Mutating a nanobody against a phage protein from Enterobacterales

The target is a phage protein from Enterobacterales, possibly just one domain of it, with this sequence: MGEIKTKRESRRLSSTLIDTGLELVAKRSEIEGVSKDTAKRHAAAIRGVVHALGGTRSRVIKPGSWVALYARSDSTSTVISNMKFAAVIFEWAGCQQYEDSKFYSDIAIAIRTALAVRG

The starting nanobody is: QVQLVESGGGLVQAGGSLRLSCAASGSIGSILVMGWYRQAPGKQRELVATIEDGGVTYYADSVKGRFTISRDNAKNTVYLQMNSLKPEDTAVYYCRHYIRIRGIVYNYWGQGTQVTVSS

The site combines a helical surface, from target Arg59 to Arg72, with a helical stretch at Thr113 and Ala116 that runs into the tail, Val117 to Gly119. The nanobody's CDR1, CDR2 and framework meet the first part, while CDR3 spans both. Residues are numbered sequentially along each chain, not by an antibody scheme. Every structure and outcome here is a computed prediction, and none comes from an experiment. Each round mutates the working design, the best so far, and is compared with it.

1. Y98F, in CDR3, reduces predicted binding. The binder's Tyr98 lies against target Val67, Tyr70 and Ala71. With the hydroxyl gone, the nanobody adopts a different pose, and Phe98 meets target Thr113, Ala116 and Val117 instead. Both patches can accommodate a ring, so the loss may reflect the rearrangement as a whole. The starting sequence remains the working design.

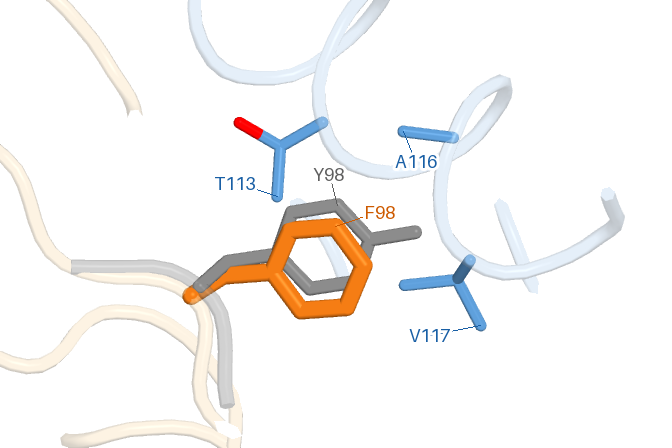
Y98F near target Thr113, Ala116 and Val117, with the old binder laid onto the new pose, the old side chain gray, the new one orange and target residues blue. Each close-up shows one of several predicted models, with close polar atoms joined by dashes; only those that persist from model to model count as bonds in the text.

2. L32I in CDR1 and Y98R in CDR3 together make the nanobody much less likely to bind, by the model. Leu32 only grazes target Pro63, Gly64 and Val67, while Tyr98 covers a largely nonpolar patch. The variant cannot be placed reliably, so there are no new contacts to read. A positive charge on that patch is a plausible cause, but the two mutations cannot be separated. Neither is kept.

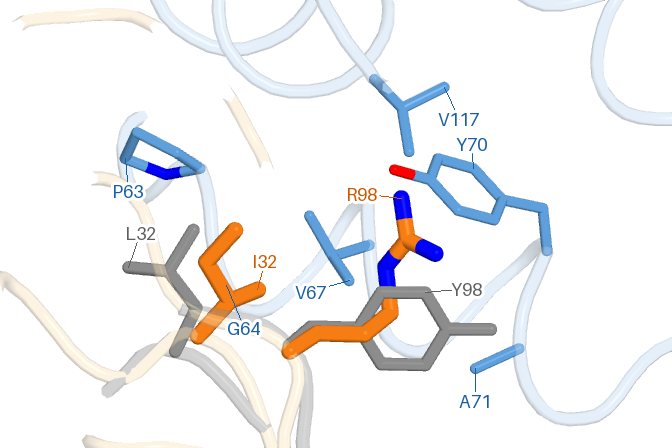
L32I and Y98R laid onto the earlier pose, with target Pro63, Gly64, Val67, Tyr70, Ala71 and Val117.

3. V56I in CDR2, paired with Y98Q, brings a large predicted loss. The pose changes: binder residue 56 leaves target Arg59 and just reaches Thr113, while Gln98 hydrogen bonds to target Ser105 and the backbone of target Gly94. These new bonds evidently do not make up for the original arrangement. Losing the ring may be what dislodges the nanobody, although Ile56 could contribute. Both mutations are dropped.

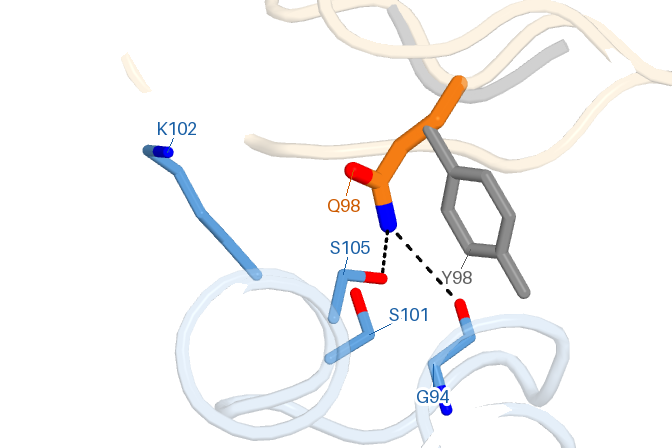
Y98Q with target Gly94, Ser101, Lys102 and Ser105, the old binder laid onto the new pose.

4. With R100L, in CDR3, the nanobody is predicted to bind more tightly. Leucine rests against target Thr113, as arginine did, and the binder's Val105 gains a contact with target Val67. Leucine probably supplies the nonpolar contact without bringing a charge to a site already rich in arginines. R100L enters the working design.

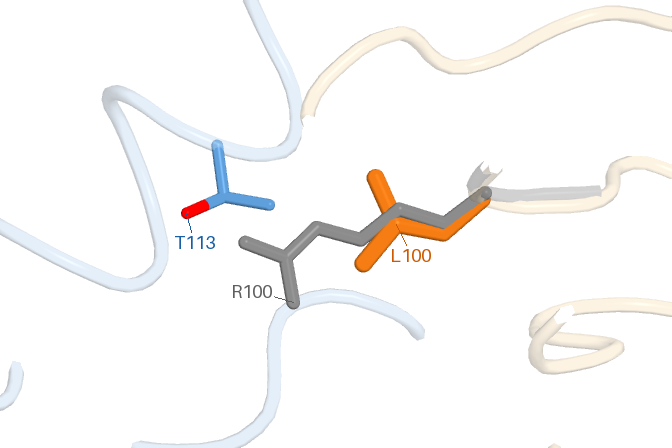
R100L beside target Thr113.

5. G54Y in CDR2 and Y98W in CDR3 leave predicted binding essentially unchanged. Tyr54 leans on target Lys62, which glycine hardly reached. Trp98 retains target Val67 and Ala71 but gives up Tyr70, and the binder's Asn107 settles against target Gly119. A larger ring seems to fit at 98, though a gain at one position could hide a loss at the other. The pair is not carried forward.

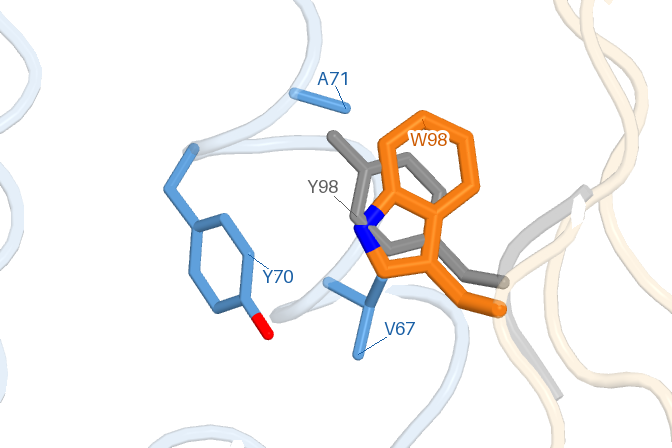
Y98W with target Val67, Tyr70 and Ala71.

6. Y58V, in CDR2, makes no real difference to predicted binding. Valine contacts target Arg72 just as tyrosine does. An aromatic ring can stack on an arginine, but here a small nonpolar side chain appears to serve equally well. The working design keeps Tyr58.

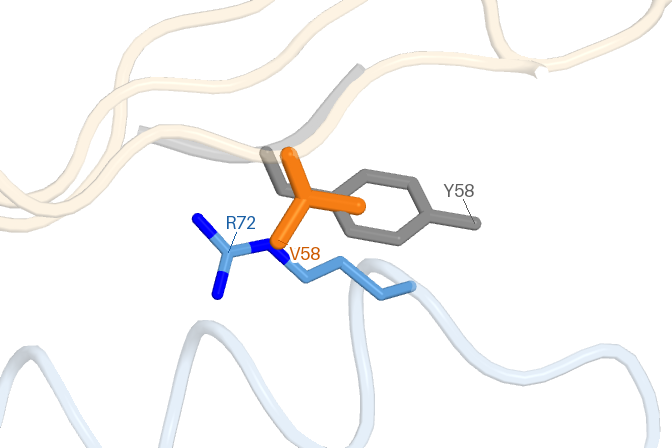
Y58V beside target Arg72.

7. After G103V, in CDR3, the nanobody is about as likely to bind as before, by the model. Glycine and valine both merely brush target Ala116, suggesting that this position lies at the rim. Elsewhere, binder Tyr98 picks up target Val117 and binder Asn107 rests on target Gly119, to no net benefit. Gly103 stays.

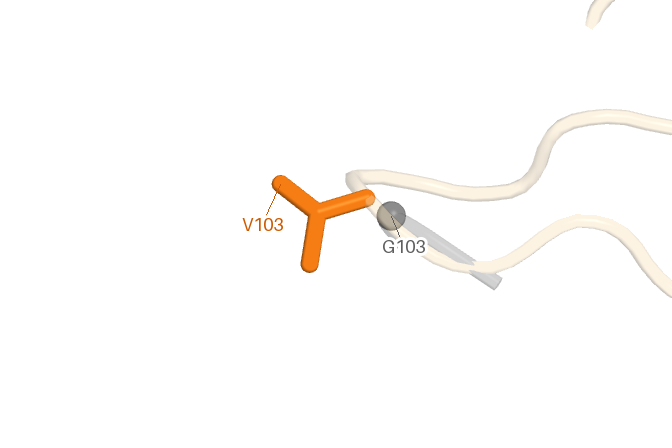
G103V, with no target residue close enough to be drawn.

8. D53F, in CDR2, is predicted to be neutral. Asp53 makes only a glancing contact with target Gly64, and phenylalanine finds no consistent partner. The binder's Val33 also loses its contact with Gly64. A hydrophobic ring presumably earns little when it has no surface to bury, and the mutation is left behind.

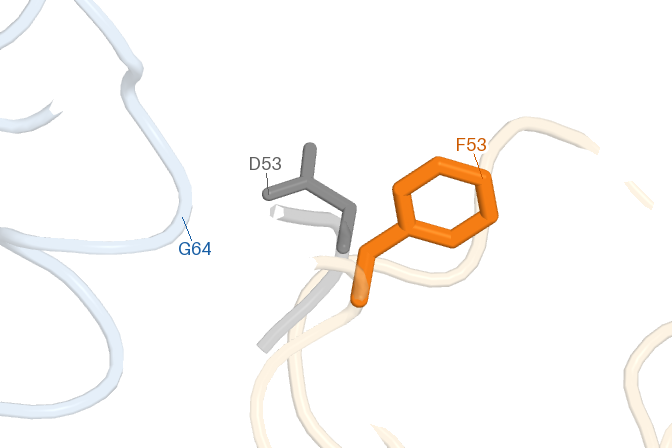
D53F near target Gly64.

9. E52M, also in CDR2, sharply reduces predicted binding. The binder's Glu52 forms a salt bridge with target Arg59, hydrogen bonds to Ser65 and lies against Ala68. Methionine has similar reach but no carboxylate, and the model finds no dependable placement for the variant. This polar spot next to a positive charge seems a poor home for a nonpolar side chain. Glu52 is retained.

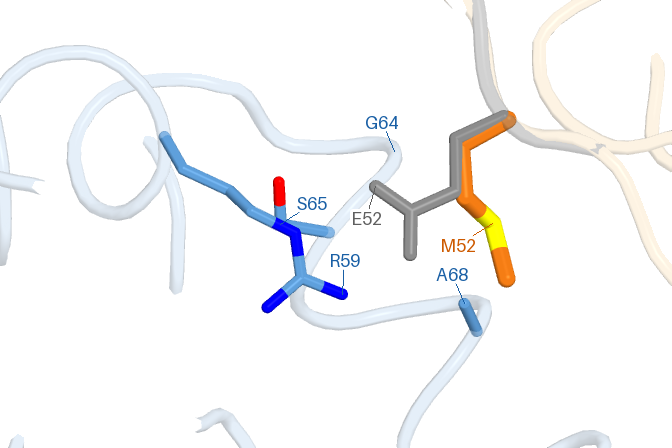
E52M laid onto the earlier pose, with target Arg59, Gly64, Ser65 and Ala68.

10. Y58W yields neither a predicted gain nor a loss. Tryptophan takes over the contact with target Arg72, while the binder's framework Tyr37 loses its hydrogen bond to the backbone of target Ala71. Valine, tyrosine and tryptophan all fare alike at 58, so size appears to matter little. The working design is unchanged.

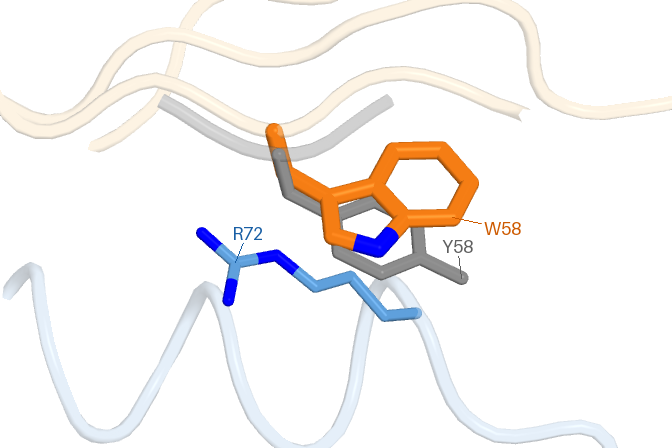
Y58W beside target Arg72.

11. With G103M and N107Q, both in CDR3, predicted binding holds level. Met103 skims target Thr113 and Ala116. Asn107, which in the working design only lightly meets target Arg118 and Gly119, becomes a glutamine that contacts Val117 and Gly119 and makes a main-chain hydrogen bond with Arg118. The contacts do not explain why this closer fit brings no gain. Neither mutation is adopted.

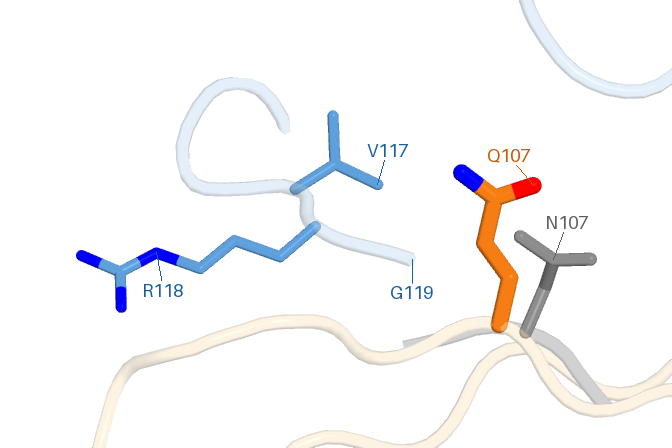
N107Q with target Val117, Arg118 and Gly119.

12. The E52I variant is expected to be a far weaker binder. Branched, nonpolar isoleucine can reproduce neither glutamate's salt bridge to target Arg59 nor its hydrogen bond to Ser65, and the position of the nanobody becomes uncertain. As with methionine, hydrophobic contact seems no substitute for polar character here. The mutation is discarded.

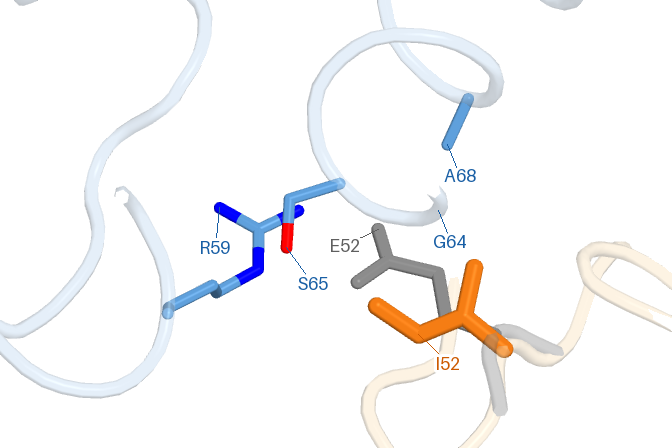
E52I laid onto the earlier pose, with target Arg59, Gly64, Ser65 and Ala68.

13. For E52W, the predicted loss is large. Again no reliable complex emerges. Besides removing the charge, tryptophan would put a bulky ring where glutamate fits against target Ser65 and Ala68, so crowding of the helix may add to the cost. The working design keeps its glutamate.

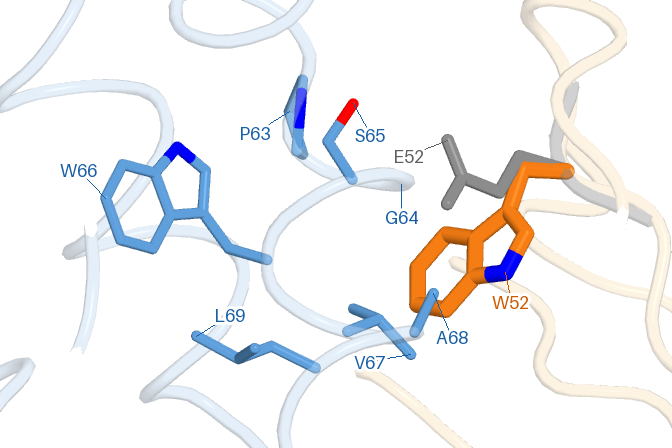
E52W laid onto the earlier pose, with the target stretch from Pro63 to Leu69.

14. E52D leaves the nanobody predicted to bind about as tightly as before. The shorter aspartate only grazes target Gly64, Ser65 and Ala68, with neither the salt bridge nor the hydrogen bond, and binder Val33 loses target Gly64. Those particular bonds are therefore dispensable in the model. What aspartate shares with glutamate, and the three hydrophobic replacements lack, is a negative, polar group, which may suit the neighborhood of Arg59 even without direct pairing. Glu52 stays.

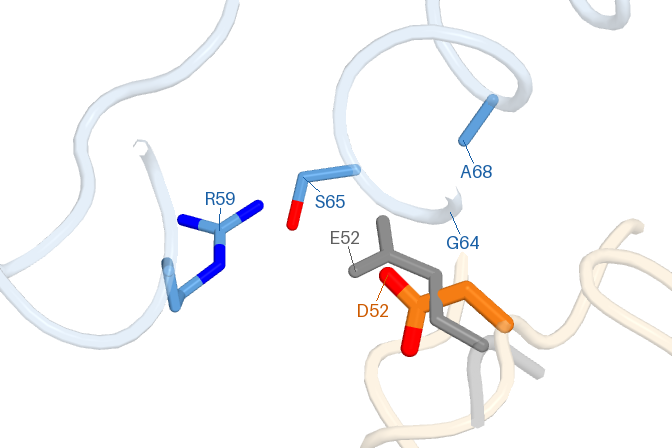
E52D with target Arg59, Gly64, Ser65 and Ala68.

15. Y98H has no appreciable effect on predicted binding. The smaller histidine ring holds on to target Val67 but loses Tyr70 and Ala71, while binder Val105 gains target Ala114. A flat ring against Val67 may be enough in this background, perhaps helped by the extra contact from Val105. The mutation is not kept.

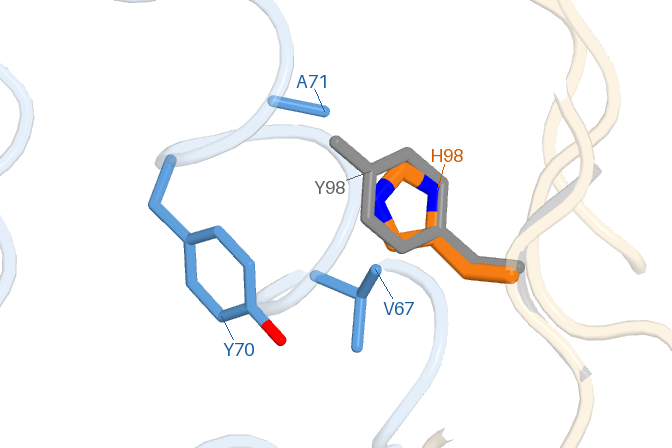
Y98H with target Val67, Tyr70 and Ala71.

16. Y98F combined with N107S improves predicted binding. Phe98 keeps target Val67, Tyr70 and Ala71 and adds Val117, linking the helix to the tail. Ser107 replaces asparagine's light touch with a main-chain hydrogen bond to target Arg118 and a hydrogen bond to the backbone of Gly119, which binder Arg96 now also engages. In exchange, binder Leu100 leaves target Thr113, and binder Val105 loses its main-chain bond to target Ala116. The gain plausibly comes from better seating of CDR3 along the tail. Y98F alone gave a predicted loss in round 1, with Arg100 present, and N107S is never tried alone, so neither can take the credit. Both join the working design.

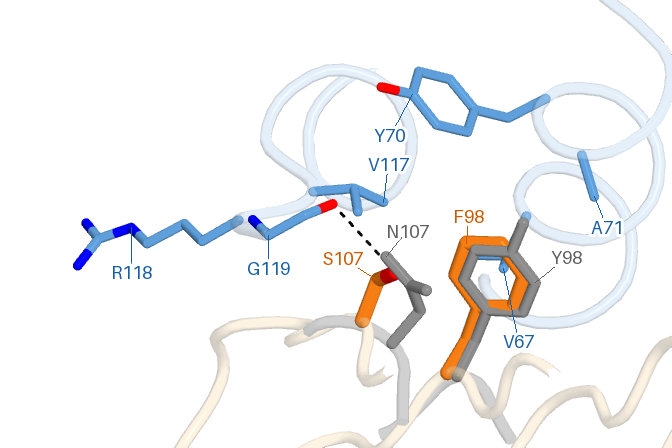
Y98F and N107S with target Val67, Tyr70, Ala71, Val117, Arg118 and Gly119.

17. L100Y and G103R, both in CDR3, leave predicted binding where it was. Leu100 by now has no persistent target contact, and tyrosine only just reaches target Pro63 and Thr113. Arg103 brushes Thr113, as glycine did. Both positions seem too peripheral in this pose for longer side chains to help, and neither mutation is taken up.

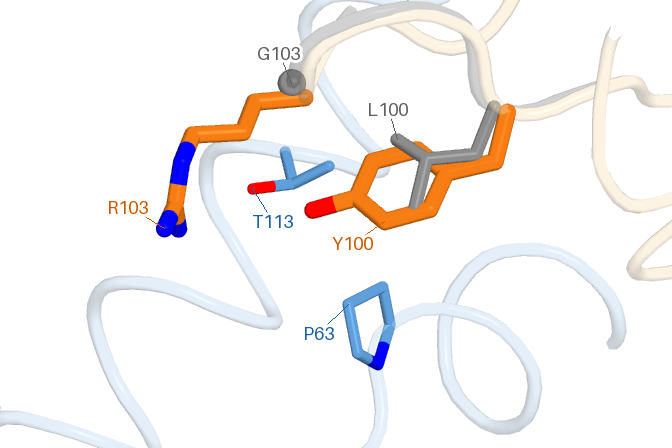
L100Y and G103R near target Pro63 and Thr113.

The best design overall is that of round 16, carrying Y98F, R100L and N107S. It is expected to be a much stronger binder than the starting nanobody, and the model is confident of its interface.

Its sequence is: QVQLVESGGGLVQAGGSLRLSCAASGSIGSILVMGWYRQAPGKQRELVATIEDGGVTYYADSVKGRFTISRDNAKNTVYLQMNSLKPEDTAVYYCRHFILIRGIVYSYWGQGTQVTVSS

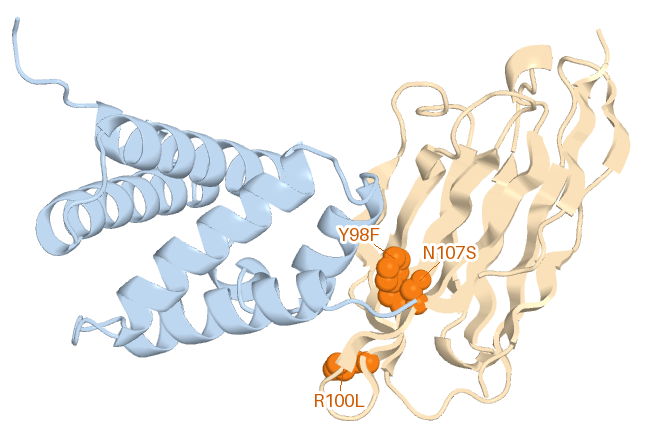
The whole final complex, with the target pale blue, the binder pale orange and the side chains that differ from the start shown as orange spheres.

The predictions favor a binder that covers the target's helical face and holds its tail by the backbone. On the helix, binder Leu32 and Val33 cover the patch from target Pro63 to Ala68, Val56 meets Arg59, Tyr37 hydrogen bonds to the backbone of Ala71, and Leu47 and Tyr58 lie against Arg72. Along the tail, binder residues 104 to 107 and Arg96 engage target Val117 to Gly119, largely through hydrogen bonds to its main chain. Many of these positions are never varied, so their role rests on the modelled structure.

Among those that are varied, binder position 52 is the clearest: the predictions favor an acidic side chain, glutamate or aspartate, near target Arg59. Position 98 appears to want a ring against target Val67, with context deciding which one; the best combination pairs phenylalanine there with a small, polar serine at 107. At 100, leucine is favored over arginine, although it ends up without a lasting contact. Position 58 accepts small or large hydrophobic side chains, and added bulk at 53, 54 or 103 shows no predicted benefit. The changes to avoid are hydrophobic residues at 52 and, less certainly because each came with a second mutation, arginine or glutamine at 98.